A tryptophan, the only one in its chain, sits in a helix of a bacterial DUF4287 domain-containing protein. That helix and the loops at either end form the main site for the nanobody considered here. All structures and binding effects that follow are computed, not measured.

Target sequence: MTEQKVQGPASYFPSIEKKYGRPIEEWQAVVRSAPGYGAGAKHMDLVAVLKDEHGMGHGHANAVVAYTLAQDKT

Starting nanobody: QLQLVESGGGLVQAGGSMRLSCAASGSGTFVGTGWHRQAPGKQRELVAAISDRGTFIDDSVKGRFTISRDNTKNTVYLQMNSLKVEDTAVYYCARNVKSGGEYYQYWGQGTQVTVSS

Modelled complex:
């Protein structure tokens, strides 16, 4: 059996939790409460919240936003 | 439609405590709520957020502010302890809901919190 690989946005989560000292669920609370979430806010507007207001790197912010939107689509 | 009613603001001495409430009436499944604040001449900033899966407290107020939700009253609370003059701001709640497959955001009108030295 080969090792199961983490793919997509979740592959960033160990580095995100280590770098910013918070579990992903806390960052998801920021995203889920952001102005226009799921409605008027574009993907990049949500990324900008994490980058500009919370100092998160672009790739990390993109991963959190993409994952959160994917979870809530269903 | 959903309406948010903010309450609990006012004047308090430094070192004191205050609890803000953000009560929702109307339809929609809870997605998340954020408490924001805006001091004169400053940008609005997120101080706390809550979803079903977690909470966020900004570092500037960590250890002093907590956020909680009472689902039976459809209300989110911000408990503010050990208040400082620099916490003086208008506080706004914003709630994201899902209704009929669509997402909506609603904002309260804002409540003034003034911390005197």
């Amino acid at each position: 059996m080969t090792e199961q690989k983490v793919q997509g946005p979740a592959s960033y989560f160990p580095s995100i939790e280590k770098k910013y000292g918070r579990p992903i669920e806390e960052w998801q609370a920021v995203v889920r409460s952001a102005p226009g979430y799921g409605a008027g806010a574009k993907h990049m507007d949500l990324v900008a919240v994490l980058k500009d207001e919370h100092g998160m790197g672009h790739g990390h912010a993109n991963a959190v936003v993409a994952y959160t939107l994917a979870q809530d689509k269903t | 439609q959903l309406q948010l009613v903010e309450s609990g603001g006012g004047l308090v001495q430094a070192g004191g405590s205050m609890r803000l409430s953000c009560a929702a009436s109307g339809s929609g499944t809870f997605v998340g709520t954020g408490w924001h604040r805006q001091a004169p001449g400053k940008q609005r900033e997120l101080v706390a957020a809550i979803s079903d899966r977690g909470t966020f407290i900004d570092d500037s107020v960590k250890g002093r502010f907590t956020i909680s939700r009472d689902n039976t009253k459809n209300t989110v609370y911000l408990q503010m302890n050990s208040l400082k003059v620099e916490d003086t701001a208008v506080y706004y709640c914003a709630r994201n809901v899902k209704s009929g497959g669509e997402y909506y955001q609603y904002w309260g009108q804002g409540t003034q919190v003034t911390v005197s030295s």

Residues are numbered sequentially along each chain, not by an antibody scheme. At the outset, the binder's CDR2 lies along the target helix, CDR1 meets its end, and CDR3 reaches the loop beyond. In the framework, binder D59 forms a salt bridge with target R22. Each round makes one substitution in the working design, the best sequence so far.

Round 1 changes Q to Y at position 105, in CDR3. The glutamine hydrogen-bonds to the backbone of target A34 and rests against P35. The calculation strongly disfavors the variant and cannot place it reliably on the target. A rigid aromatic ring may be too bulky beside this loop, and Q105 stays.

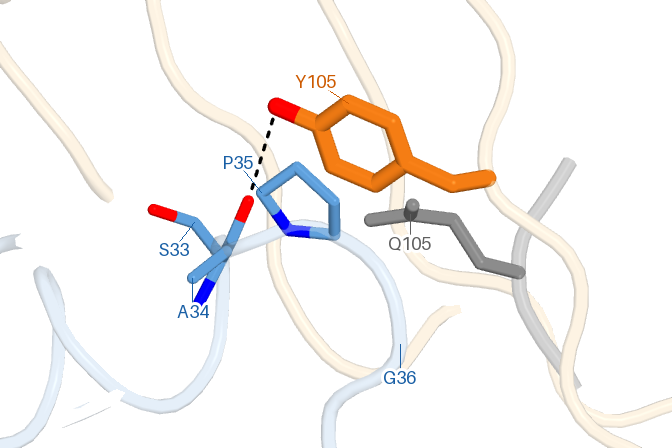
Q to Y at position 105 beside target S33 to G36, with the old side chain gray, the new one orange and target residues blue. Each close-up shows one of several predicted models, with close polar atoms joined by dashes; only those that persist from model to model count as bonds in the text.

Round 2 tries Q to I at position 105, replacing the same contacts with target A34 and P35. The predicted effect is strongly negative, again without a dependable pose, so the glutamine remains. Isoleucine's branched, nonpolar side chain cannot hydrogen-bond, which probably makes it a poor partner for exposed backbone.

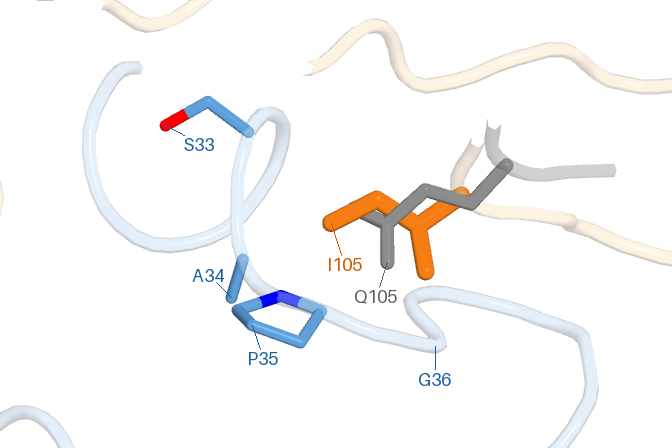
Q to I at position 105, overlaid on the earlier pose near target S33 to G36.

Round 3 substitutes T to Q at position 55, a CDR2 residue that only grazes target E26 and A29. The modelled interaction is essentially unchanged. Glutamine makes the same marginal contacts, so its extra reach seems to go unused. The working design keeps threonine.

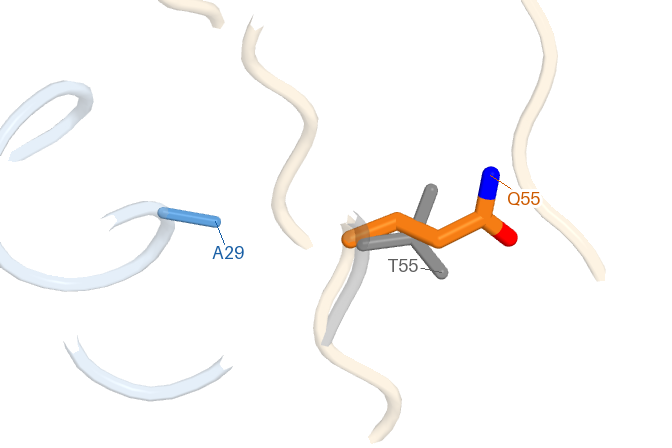
T to Q at position 55, with target A29.

Round 4 changes N to W at position 96. This CDR3 asparagine hydrogen-bonds to the backbone of target R32 and A34 and lies against S33. The variant is expected to be a much weaker binder and is dropped. No convincing pose emerges. Helix ends expose backbone groups that a small amide can satisfy, and a large indole probably cannot fit in its place.

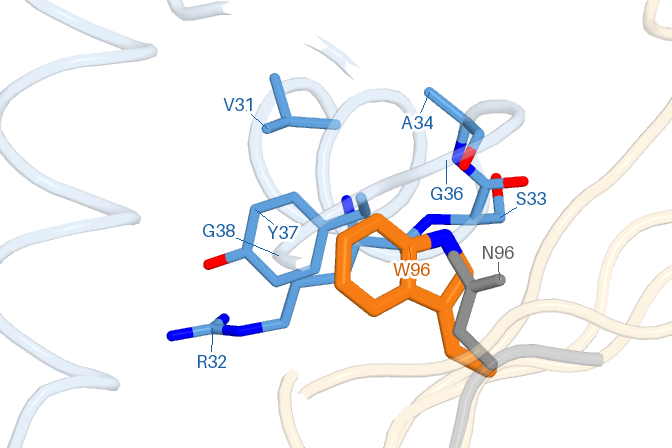
N to W at position 96, overlaid on the earlier pose near target R32, S33 and A34.

Round 5 makes the substitution S to M at position 51, where CDR2 meets target A29 and R32. This is predicted to diminish binding sharply, and the nanobody's placement becomes uncertain. The space against the helix may be too shallow for methionine. Serine is retained.

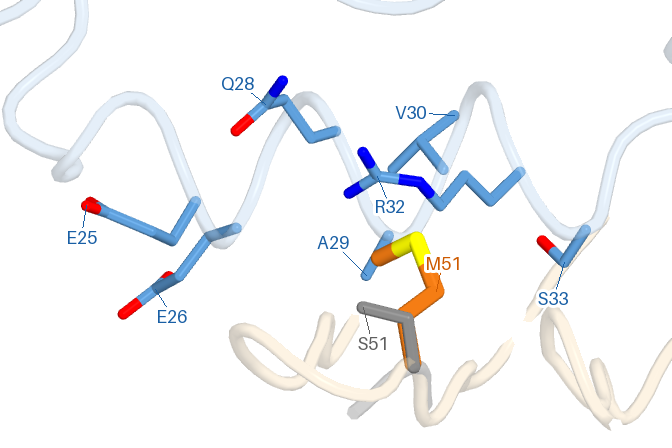
S to M at position 51, overlaid on the earlier pose near target Q28, A29 and R32.

Round 6 changes G to A at position 32, in CDR1, where the glycine lightly brushes target R32 and S33. The modelled interaction gets stronger. Alanine packs against both residues, although binder V31 loses contact with target Y37, and binder S51 with target R32. The added methyl group plausibly fills a small gap and may also steady the loop. A32 enters the working design.

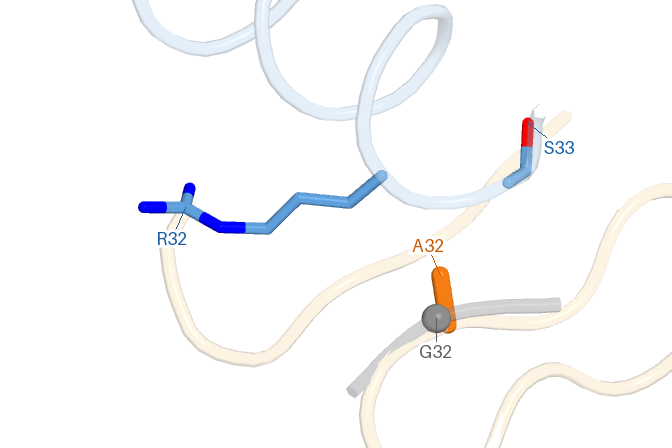
G to A at position 32, with target R32 and S33.

Round 7 tries F to W at position 56. This CDR2 phenylalanine sits against target R22, V30, H54 and the lone tryptophan, W27. The calculation favors the substitution. The new ring keeps all those neighbors and adds target E26, suggesting that a broader aromatic face covers the patch more fully. W56 is carried forward with A32.

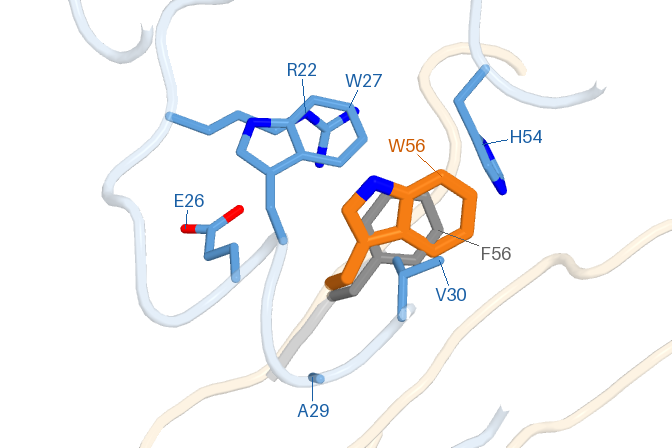
F to W at position 56, among target R22, E26, W27, V30 and H54.

Round 8 changes G to H at position 54 of the binder, a CDR2 glycine in faint contact with target E25 and A29. The predicted effect is large and negative. Histidine packs against target E25, a contact that does not explain the loss. The turn may need glycine's backbone freedom, and glycine stays.

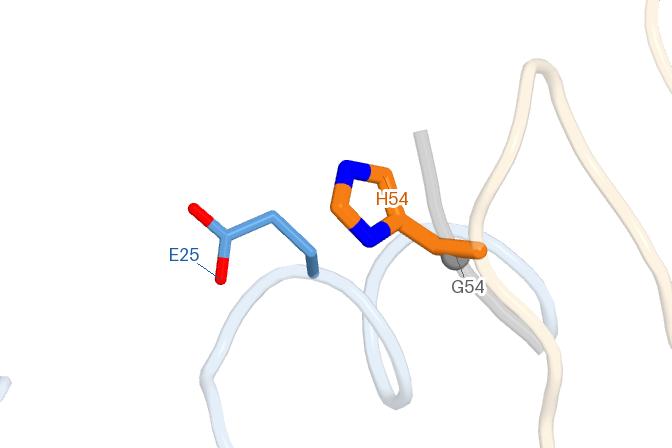
G to H at binder position 54, with target E25.

Round 9 substitutes T to K at position 55, where threonine now skims only target E26. Predicted binding is about the same, and the substitution is not kept. Despite its complementary charge, lysine also just skims the glutamate, so it probably points mostly into solvent.

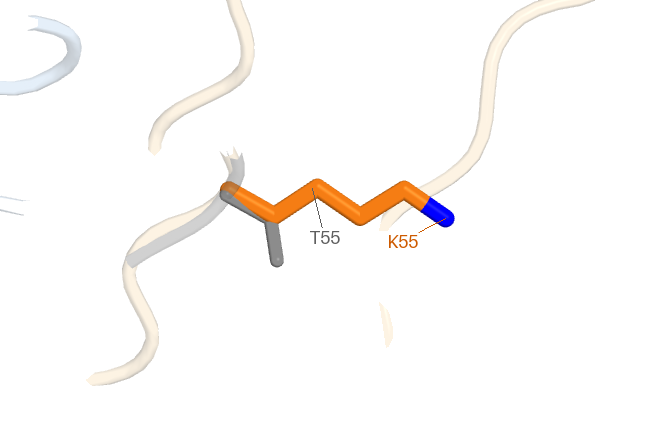
T to K at position 55, with no target residue close enough to draw.

Round 10 changes W to L at position 56, whose indole spans target R22, E26, W27, V30 and H54. The modelled interaction gets far weaker, and no reliable pose is found. Leucine is hydrophobic but is neither broad nor flat, so hydrophobicity alone appears insufficient. Tryptophan remains.

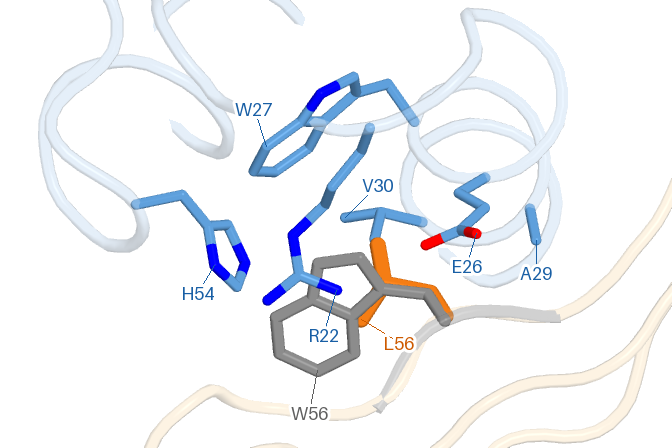
W to L at position 56, overlaid on the earlier pose near target R22, W27, V30 and H54.

Round 11 tries W to M at position 56, on that same target patch. A much weaker binder is expected, and the variant is set aside. Methionine still reaches target R22, E26 and V30 but loses W27 and H54. This suggests that contact with those rings is an important part of the tryptophan's contribution.

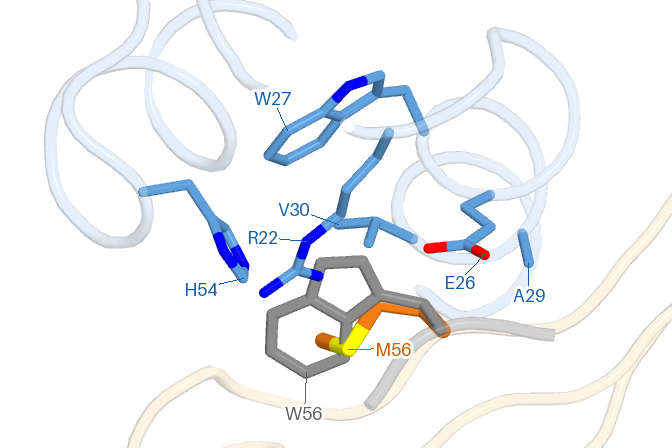
W to M at position 56, among target R22, E26, W27, V30 and H54.

Round 12 changes S to I at position 51, where serine now rests only on target A29. The substitution is heavily disfavored by the calculation and is not adopted. Isoleucine touches target Q28, A29 and R32, while CDR3 gains hydrogen bonds to the backbone of target A34, G36 and Y37. However, binder A32 and N96 both lose their packing against target S33, and N96 loses its bond to the target R32 backbone. Extra bulk may lever the binder away from the helix end, at a cost the new contacts do not repay.

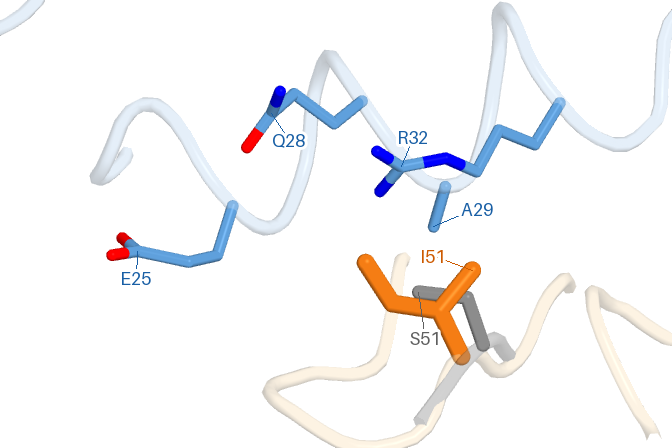
S to I at position 51, with target E25, Q28, A29 and R32.

Round 13 substitutes W to P at position 56, replacing the ring that covers target W27 and its neighbors. The change is predicted to diminish binding greatly and yields no trustworthy pose. Proline probably cannot span the patch, and it may distort the binder's backbone as well. The working design is unchanged.

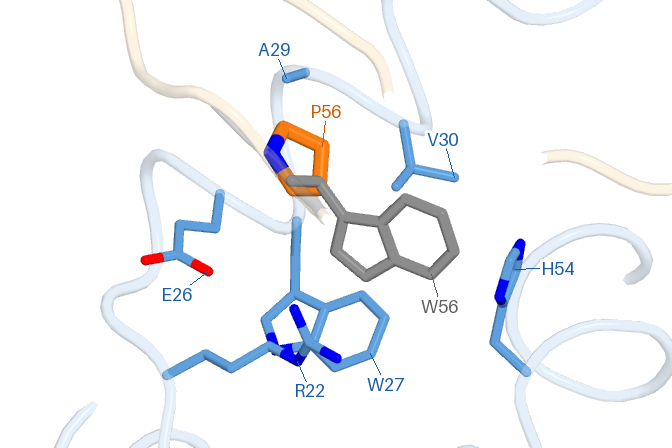
W to P at position 56, overlaid on the earlier pose near target R22, W27, V30 and H54.

Round 14 changes Q to S at position 105. In the working design, the glutamine now hydrogen-bonds to the backbone of target S33 and touches P35. The predicted effect is positive. Serine bonds to the backbone of target G36, and the binder's framework residue W107 settles against target P35, though binder N96 stops packing against target S33. A short polar side chain may let the target loop approach while still offering a hydrogen bond, a combination that tyrosine and isoleucine lack. S105 joins the working design.

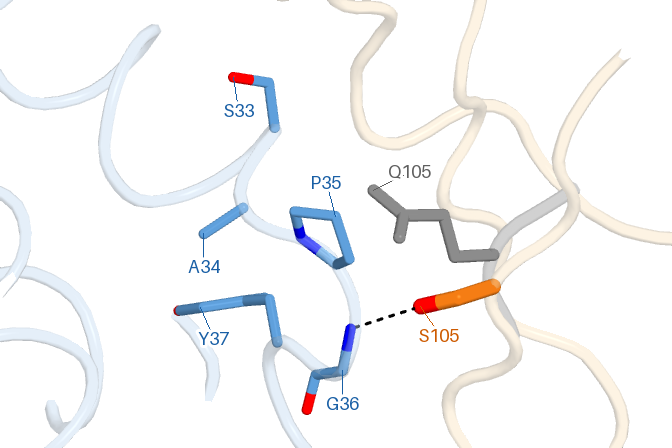
Q to S at position 105, beside target S33 to Y37.

Round 15 tries W to Q at position 56, where the indole contacts target R22, E26, W27, V30 and H54. The modelled interaction gets much weaker. The nanobody adopts a different pose, in which glutamine hydrogen-bonds to target D45. The aromatic ring apparently helps fix the binder's orientation, and it is kept.

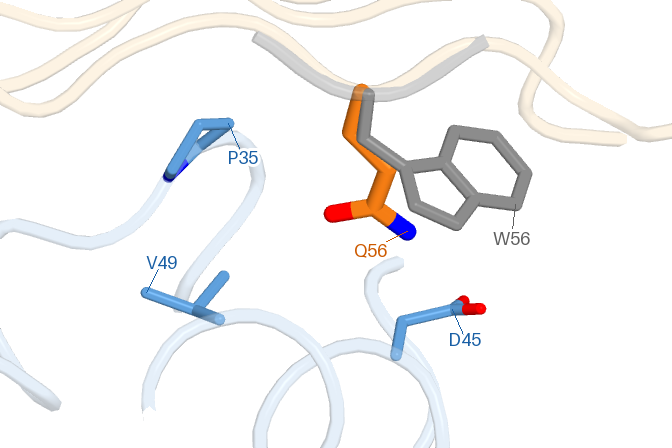
W to Q at position 56, with the old binder overlaid on the new pose near target P35, D45 and V49.

Round 16 changes G to I at position 34, a CDR1 glycine that scarcely reaches target S33. The calculation strongly disfavors it and finds no well-defined complex. Isoleucine may crowd either the target or the binder's own neighboring residues, since light contact need not mean spare room. Glycine is retained.

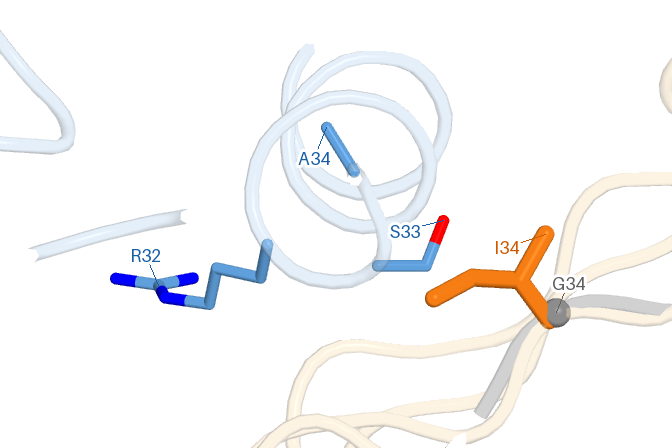
G to I at position 34, overlaid on the earlier pose near target R32, S33 and A34.

Round 17 substitutes A to V at position 32, where alanine nestles against target R32 and S33. The variant is expected to be a far weaker binder and cannot be positioned with confidence. A gap that accepts a methyl group seems too small for a branched side chain, so alanine stays.

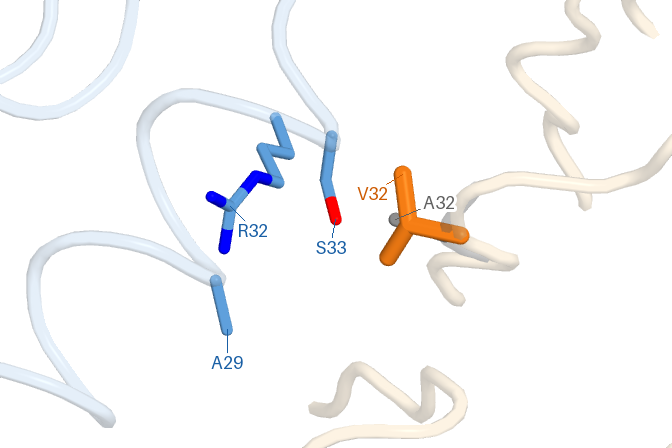
A to V at position 32, with target A29, R32 and S33.

The best design overall combines G to A at position 32, F to W at position 56 and Q to S at position 105. It is predicted to bind far more strongly than the starting nanobody, and its interface is modelled with confidence.

Final nanobody: QLQLVESGGGLVQAGGSMRLSCAASGSGTFVATGWHRQAPGKQRELVAAISDRGTWIDDSVKGRFTISRDNTKNTVYLQMNSLKVEDTAVYYCARNVKSGGEYYSYWGQGTQVTVSS

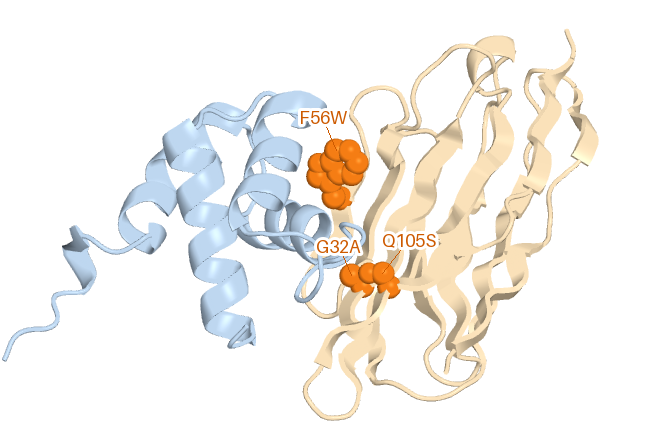
The final complex, with the target pale blue, the binder pale orange and the substituted side chains as orange spheres.

Against this target, the predictions favor a broad aromatic side chain at binder position 56, best of all tryptophan, covering target R22, E26, W27, V30 and H54. Elsewhere along the helix they favor small binder residues: alanine at 32, serine at 51 and glycine at 34 and 54. Where the helix opens into a loop, they favor compact polar side chains, asparagine at 96 and serine at 105, that hydrogen-bond to the target backbone. The modelled interface also includes contacts from unvaried positions, among them binder I57 and D59 with target R22, binder Y103 with target Y37, G38 and T74, and binder W107 with target P35.

Binder position 55 appears indifferent to the substitutions tried. The changes to avoid, by these predictions, are removing the aromatic ring at 56, going beyond alanine at 32, and placing bulky side chains at 34, 51, 54, 96 or 105.